The starting design is a nanobody modelled against a glucosaminidase domain-containing protein from Holdemania. It sits on a largely helical surface, using all three CDR loops and part of its framework.

The target sequence, possibly one domain of the protein: MALLELAEEYSISPIYAVAVFVLESGWGSSSAWLAKHNPAGIRCGDRYCTYSTATDGLRRMFEIMADYYGNGLTTVAQQRSLWSEAEDTDLIVQLMEQLAEEKETWN

The starting nanobody: QLQLVESGGGLVQAGGSMRLSCAASGSIVGDIMGWHRQAPGKQRELVAAILLRVTHYDDSVKGRFTISRDNTKNTVYLQMNSLKVEDTAVYYCARIAFTETAVETYWGQGTQVTVSS

The two are predicted to dock like this:
């Protein structure tokens, strides 16, 4: 799957990547995701960037996460505190724990 | 490929309750399942979503609506209590599936919920 392939390419936990997608895309409801393939809400000037495919938008999300790792931000808490001002670390961890429990049935 | 079938809508008095169902083809484990609604002249809005055991609700329905799932029936439910006239809308089931090649969004055909005063 495109998410898993990108996770491998960027050496990012696929479980973490799914959790980030959920929170950044508003559980898949955001207009940036649905209309623009932009799950992370990345801005191009004063508008949200538009990507041709879902894979292109996901690649950009992974580039940001990999940049954080390259700067030594190796824990969920470190990355979420930089990416988001919201109190979403507990939700991310909760999602990751549940996804890990279901990994063998996942896709 | 028909993926999602909603049922359970209809007419109900304010203060009443109603349960919507969404039957999916194939396993829904690991997918984001949700309910959206669209009132006449308004944009479609997220009402509730579920991934595994984690749930999310729009503030306008929190405490009144409950989303749940039955993985053995590949079915998602929306229990709606204390219904208000402003809950009147077409309710759509949504599935965000993580396939081998993409993240895909599927929509049901919708079911009408009408709340009379």
């Amino acid at each position: 799957m495109a998410l898993l392939e990108l996770a491998e390419e960027y050496s990012i936990s696929p479980i973490y990547a799914v959790a980030v997608f959920v929170l950044e895309s508003g559980w898949g409801s955001s207009s940036a995701w649905l209309a623009k393939h932009n799950p992370a809400g990345i801005r191009c000037g004063d508008r949200y960037c538009t990507y041709s495919t879902a894979t292109d938008g996901l690649r950009r999300m992974f580039e940001i996460m990999a940049d954080y790792y390259g700067n030594g931000l190796t824990t969920v808490a470190q990355q979420r505190s930089l990416w988001s001002e919201a109190e979403d670390t507990d939700l991310i961890v909760q999602l990751m724990e549940q996804l890990a429990e279901e990994k063998e049935t996942w896709n | 490929q028909l993926q999602l079938v909603e049922s359970g809508g209809g007419l109900v008095q304010a203060g009443g309750s109603m349960r919507l169902s969404c039957a999916a083809s194939g396993s829904i484990v690991g997918d984001i399942m949700g309910w959206h609604r669209q009132a006449p002249g308004k944009q479609r809005e997220l009402v509730a979503a579920i991934l595994l055991r984690v749930t999310h609700y729009d503030d306008s329905v929190k405490g009144r609506f409950t989303i749940s799932r039955d993985n053995t029936k590949n079915t998602v439910y929306l229990q709606m209590n204390s219904l208000k006239v402003e809950d009147t809308a077409v309710y759509y089931c949504a599935r965000i599936a993580f396939t081998e090649t993409a993240v895909e969004t599927y929509w049901g055909q919708g079911t009408q919920v009408t709340v009379s005063s």

Residues are numbered sequentially along each chain, not by an antibody scheme. Binder Ile32, Ala49, Leu51, Val54 and His56 gather around Trp27 in a target loop. CDR2 also lies along the target helix bearing Gln98, while CDR3 reaches target Phe21, Trp33 and the N-terminus. All structures and outcomes here are computed, not measured. Each candidate is compared with the working design, the best so far, and only improvements carry forward.

Ile32→Asn, in CDR1, is a predicted loss. Isoleucine rests against target Phe21, Val22 and Trp27, whereas the asparagine candidate cannot be placed reliably. An amide probably suits this greasy patch poorly.

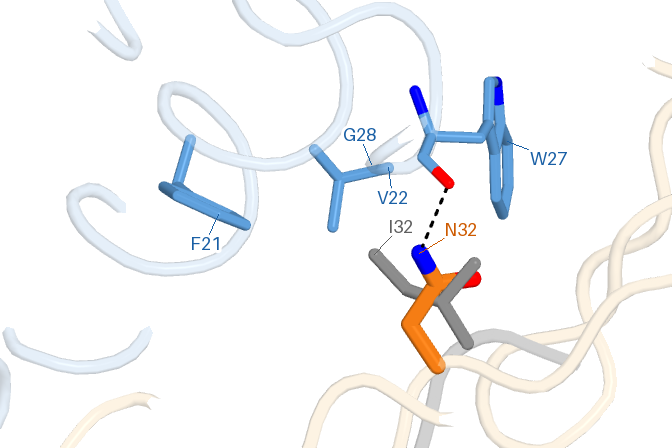
Ile32→Asn beside target Phe21, Val22 and Trp27, with the old side chain gray, the new one orange and target residues blue. Here and below, any dashes link polar atoms that lie close in one sampled model; the description keeps to bonds found in a majority of the models.

Gly30→Val, also in CDR1, outperforms in silico and is kept. Glycine only grazes target Trp106, while valine supplies a side chain that meets target Thr105. The added nonpolar contact plausibly explains the gain.

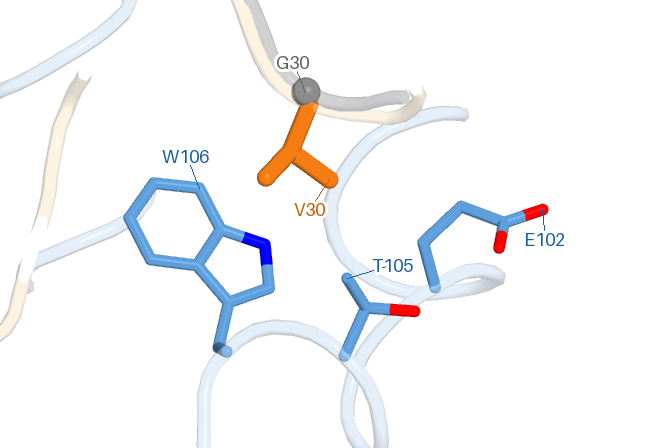
Gly30→Val near target Glu102, Thr105 and Trp106.

Val54→Trp, in CDR2, gives a far poorer predicted binder. Valine fits against target Trp27 and Leu95, and with tryptophan no dependable pose emerges. The space is probably too small for an indole ring.

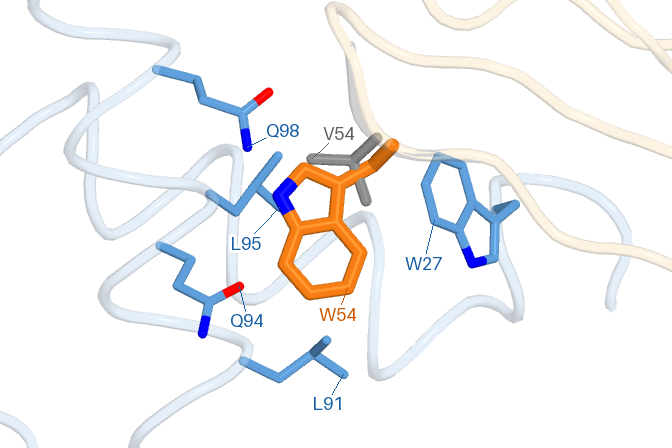
Val54→Trp among target Trp27, Gln94 and Leu95.

Val103→Gln, in CDR3, is a predicted gain and joins the working design. The side chain keeps target Leu58 but trades Leu3 and Trp33 for Ala2. Binder Thr105 now hydrogen-bonds to target Trp33, so the benefit may be indirect.

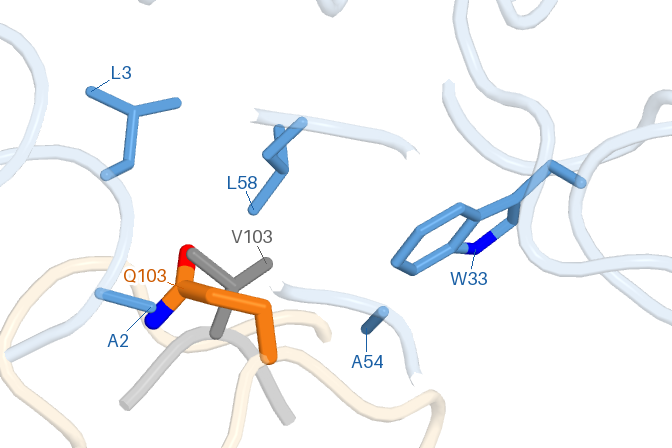
Val103→Gln with target Ala2, Leu3, Trp33 and Leu58.

Gln103→Trp makes little predicted difference, so glutamine stays. Tryptophan reaches target Leu3, Phe21 and Leu58, but binder Phe98 loses its own contact with that phenylalanine. The two changes may cancel.

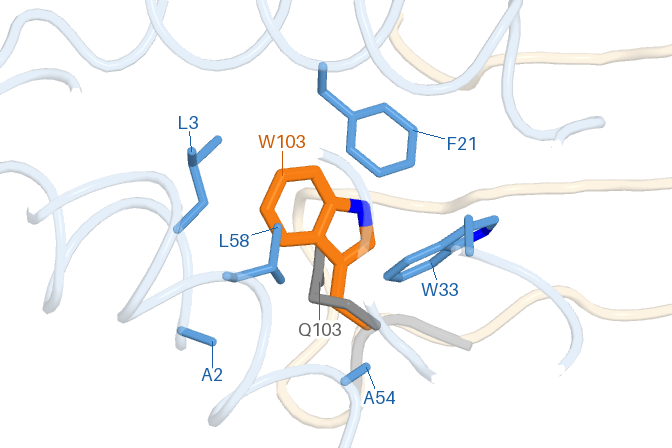
Gln103→Trp with target Leu3, Phe21 and Leu58.

Leu51→Arg, in CDR2, is expected to hurt badly. Leucine lies against target Leu95, and arginine leaves the complex without a trustworthy arrangement. Burying a long, charged side chain on a hydrophobic surface is the likely cost.

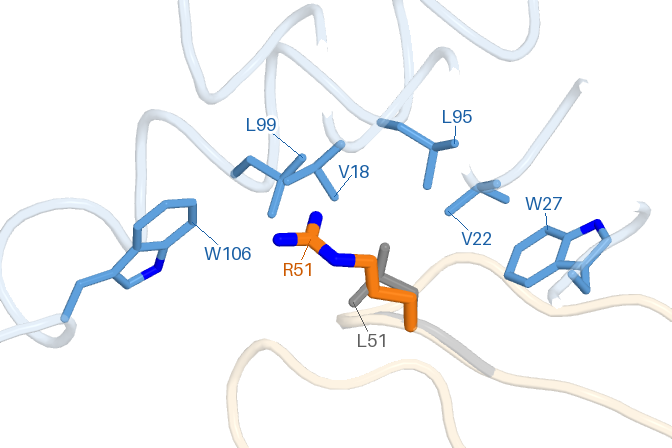
Leu51→Arg laid onto the working design's pose, near target Trp27, Leu95 and Leu99.

Ile32→Thr is about neutral in silico and is not adopted. Of isoleucine's three target partners, threonine keeps only Trp27, though binder Phe98 picks up target Val22. Unlike asparagine, threonine retains a β-branch and a methyl group, which may be why it is tolerated.

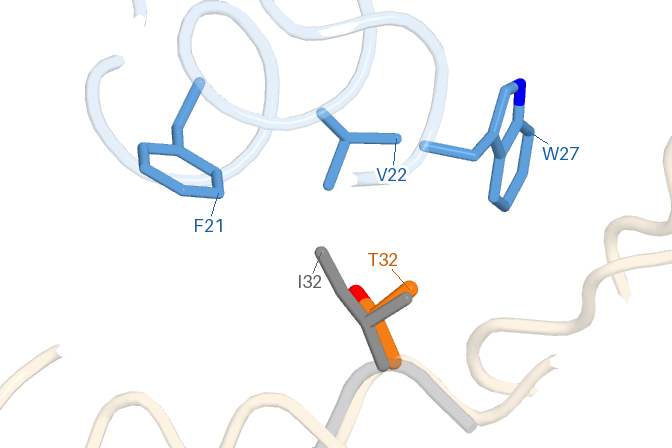
Ile32→Thr beside target Phe21, Val22 and Trp27.

Arg53→Thr, in CDR2, leaves predicted binding about level. The salt bridge to target Glu101 disappears, but threonine preserves the packing and backbone hydrogen bond to target Gln98 and adds another hydrogen bond there. The charge therefore seems replaceable.

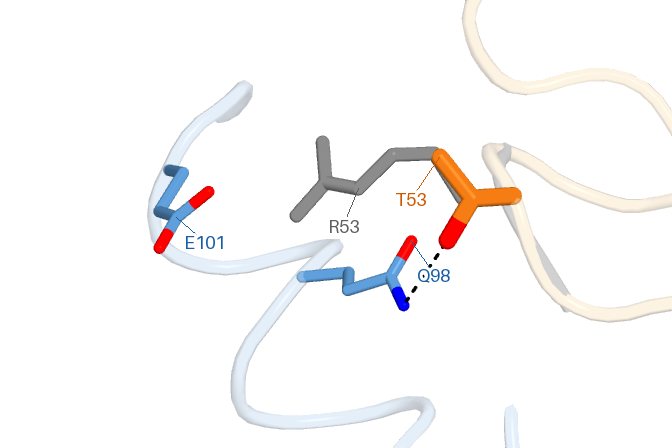
Arg53→Thr with target Gln98 and Glu101.

Thr55→Val, in the same loop, brings no clear predicted change. Threonine only brushes target Trp27 and valine makes no lasting contact, so little appears to be at stake.

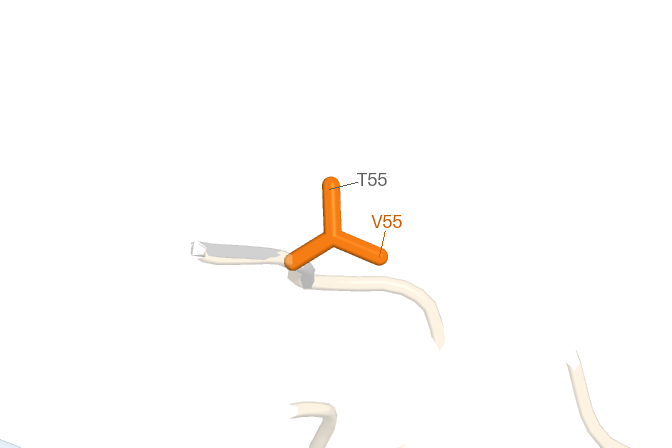
Thr55→Val, with no target residue close enough to draw.

Arg53→Phe underperforms in silico. Phenylalanine merely skims target Gln98 and Glu102, giving up the salt bridge, the packing and the backbone hydrogen bond. Since threonine manages without the salt bridge, the lost hold on target Gln98 is the likelier cause.

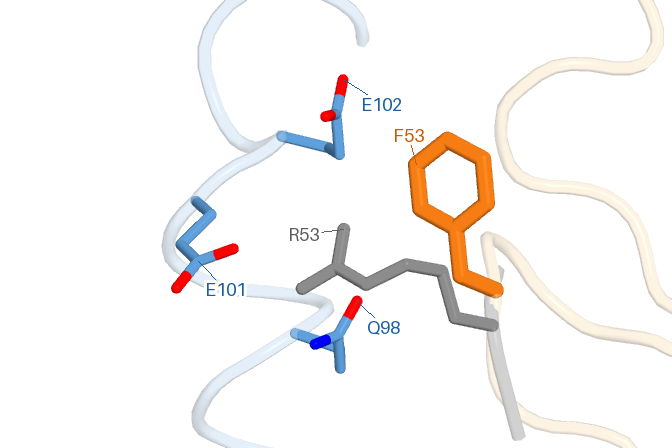
Arg53→Phe near target Gln98, Glu101 and Glu102.

Gln103→Ile yields a poorer predicted binder. Isoleucine contacts target Phe21, Trp33 and Leu58, but binder Thr105 loses its hydrogen bond to target Trp33, and both it and binder Trp107 leave target Leu34. The new packing seems to come at its neighbours' expense.

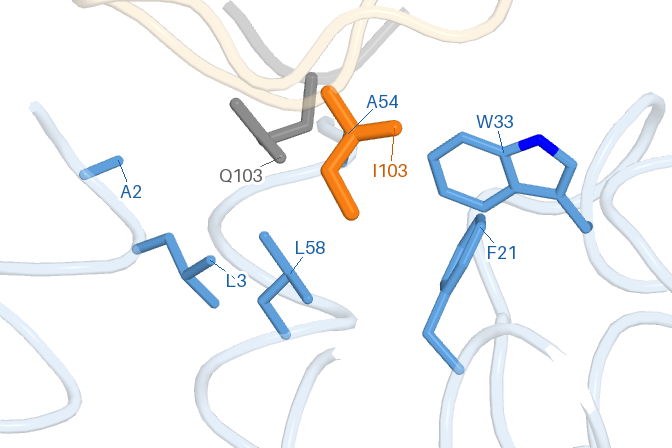
Gln103→Ile among target Phe21, Trp33 and Leu58.

Ile96→Leu, in CDR3, roughly ties with the working design in silico. Both isomers touch target Phe21. Binder Val30 gains contact with target Thr105, while the binder's own Thr105 loses its bond to target Trp33, perhaps an even trade.

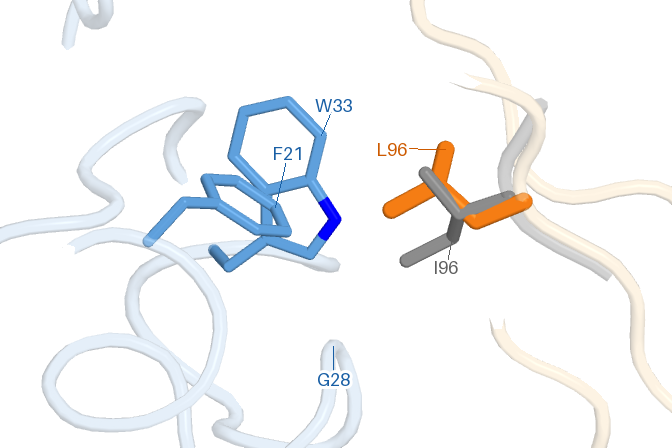
Ile96→Leu near target Phe21, Gly28 and Trp33.

Thr55→Phe is expected neither to help nor to hurt. Even this large ring hardly reaches target Trp27, which supports the view that the position lies outside the interface proper.

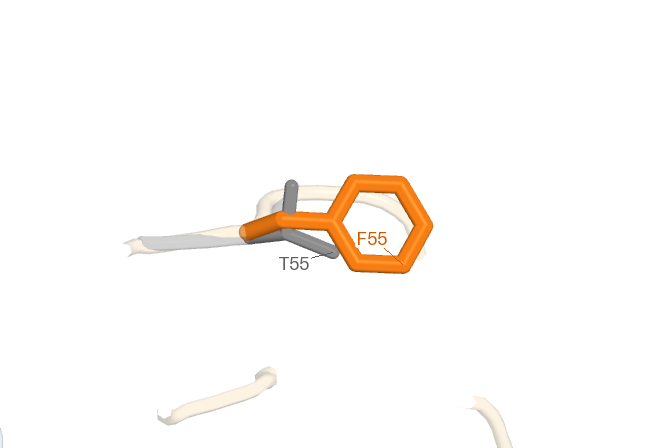
Thr55→Phe, with no target residue within drawing range.

His56→Tyr, in CDR2, is a predicted loss. Both rings lean on target Trp27, and the contacts do not explain the difference.

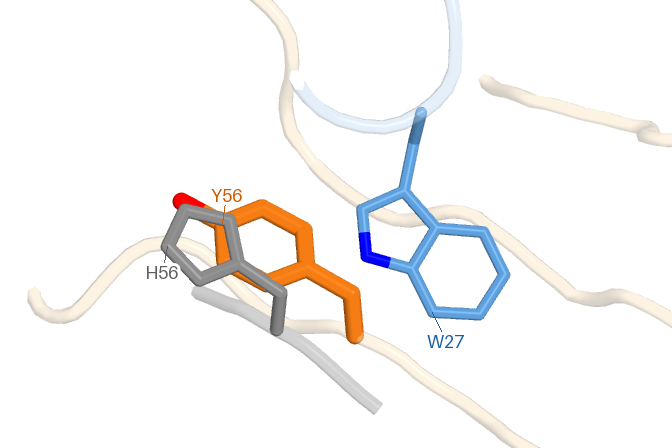
His56→Tyr beside target Trp27.

Thr99→Leu, in CDR3, makes a better predicted binder and is carried forward. Threonine scarcely meets target Met1, whereas leucine settles against target Thr105 and Trp106. Binder Val30 also gains contact with target Leu99 and Thr105, suggesting that CDR1 and CDR3 now cover one hydrophobic patch together.

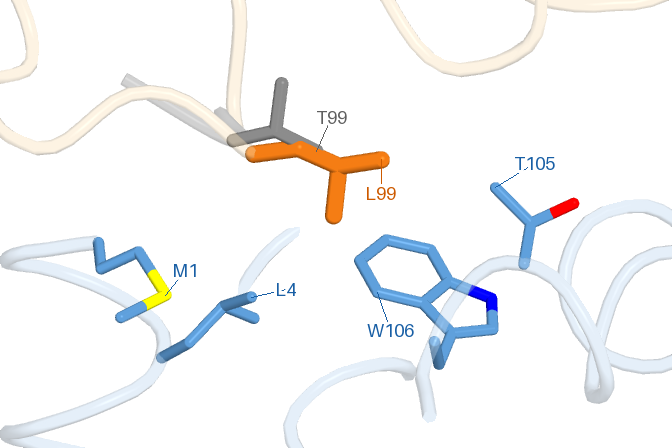
Thr99→Leu with target Met1, Leu4, Thr105 and Trp106.

Leu52→Gly, in CDR2, is expected to hurt. Leucine spans target Gln98, Leu99 and Glu102, while glycine keeps only a faint touch on the last. A new salt bridge from binder Arg53 to target Glu102 apparently cannot replace that packing.

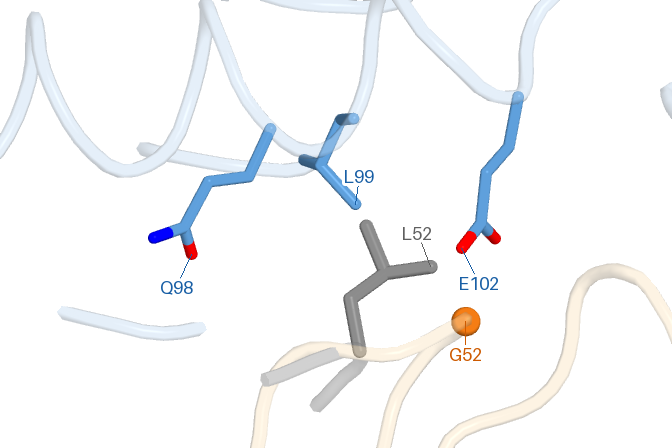
Leu52→Gly near target Gln98, Leu99 and Glu102.

Thr105→Val, in the binder's CDR3, is a large predicted loss. Valine has nearly the same shape and still touches target Leu34, but lacks the hydroxyl that bonds to target Trp33. That bond is probably only part of the explanation, since Ile96→Leu loses it without a clear penalty.

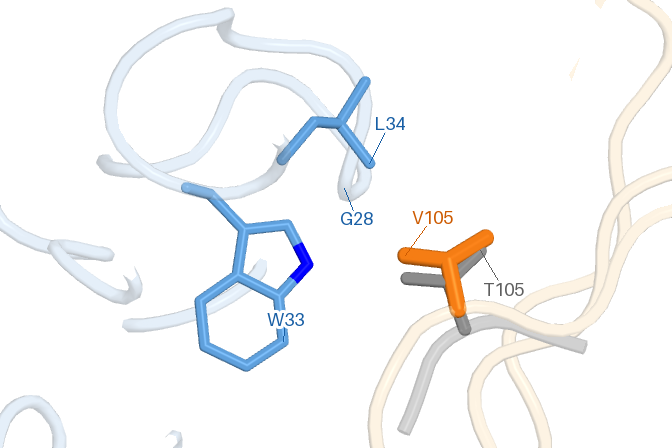
Binder Thr105→Val beside target Gly28, Trp33 and Leu34.

Ala102→Asp/Gln103→Val, in CDR3, outperforms in silico, and both substitutions are kept. Alanine has no stable partner, and aspartate only just reaches target Thr55. Valine keeps target Leu58 but gives up glutamine's hydrogen bond to the backbone of target Leu3. These contacts do not account for the gain, and neither substitution can be credited alone. Valine trailed glutamine earlier, so the preference here may depend on context.

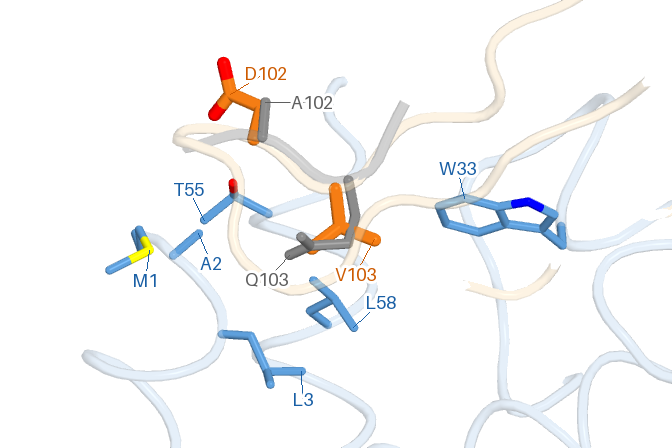
Ala102→Asp/Gln103→Val near target Leu3, Thr55 and Leu58.

Ala49→Arg/Phe98→Tyr, spanning CDR2 and CDR3, underperforms severely in silico. Arginine keeps alanine's contact with target Trp27 and adds a hydrogen bond to the backbone of target Gly26. Tyrosine holds target Val18 and Phe21 but loses Leu3, and binder Val30 parts from target Leu99, Glu102 and Thr105. Extra bulk or polarity at either site may shift the nanobody, but the two effects cannot be separated.

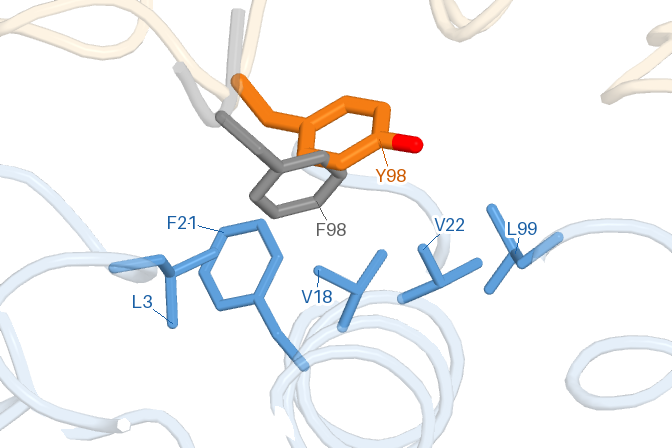
Phe98→Tyr among target Leu3, Val18 and Phe21.

The best design overall carries Gly30→Val/Thr99→Leu/Ala102→Asp, with position 103 back at its starting valine. It is a far better predicted binder than the start, and its interface is modelled with confidence.

Its sequence: QLQLVESGGGLVQAGGSMRLSCAASGSIVVDIMGWHRQAPGKQRELVAAILLRVTHYDDSVKGRFTISRDNTKNTVYLQMNSLKVEDTAVYYCARIAFLETDVETYWGQGTQVTVSS

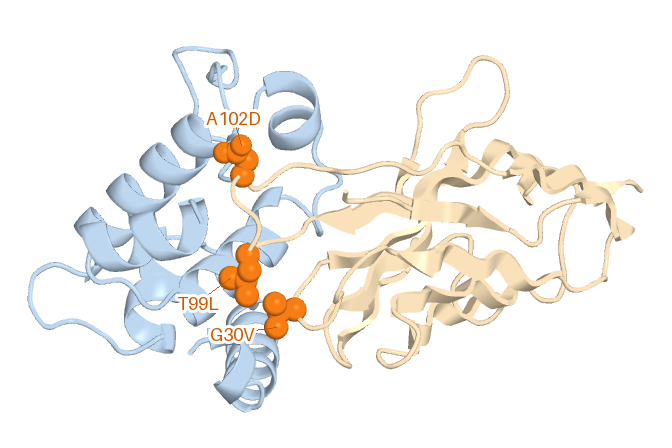
The final complex, with the target pale blue, the binder pale orange and side chains that differ from the start as orange spheres.

Against this target, the predictions favor a close, mostly nonpolar fit around target Trp27, Phe21 and Leu95. On the binder, that means a β-branched isoleucine or threonine at 32, leucine at 51, a compact valine at 54 and histidine over tyrosine at 56, with Ala49 and Phe98 best left in place. Along the target's Gln98 helix, they favor leucine at binder position 52 and a residue at 53 that keeps the backbone hydrogen bond. Aliphatic side chains at binder positions 30 and 99 extend the interface toward target Trp106, and binder Thr105 offers a hydroxyl to target Trp33.

Binder position 55 appears permissive, 96 accepts isoleucine or leucine, and 103 is best judged with its neighbours, the favored pairing being Asp102 with Val103. The predictions disfavor asparagine at 32, arginine at 51, glycine at 52, large aromatic rings at 53 or 54, isoleucine at 103, valine at 105, and Arg49 together with Tyr98.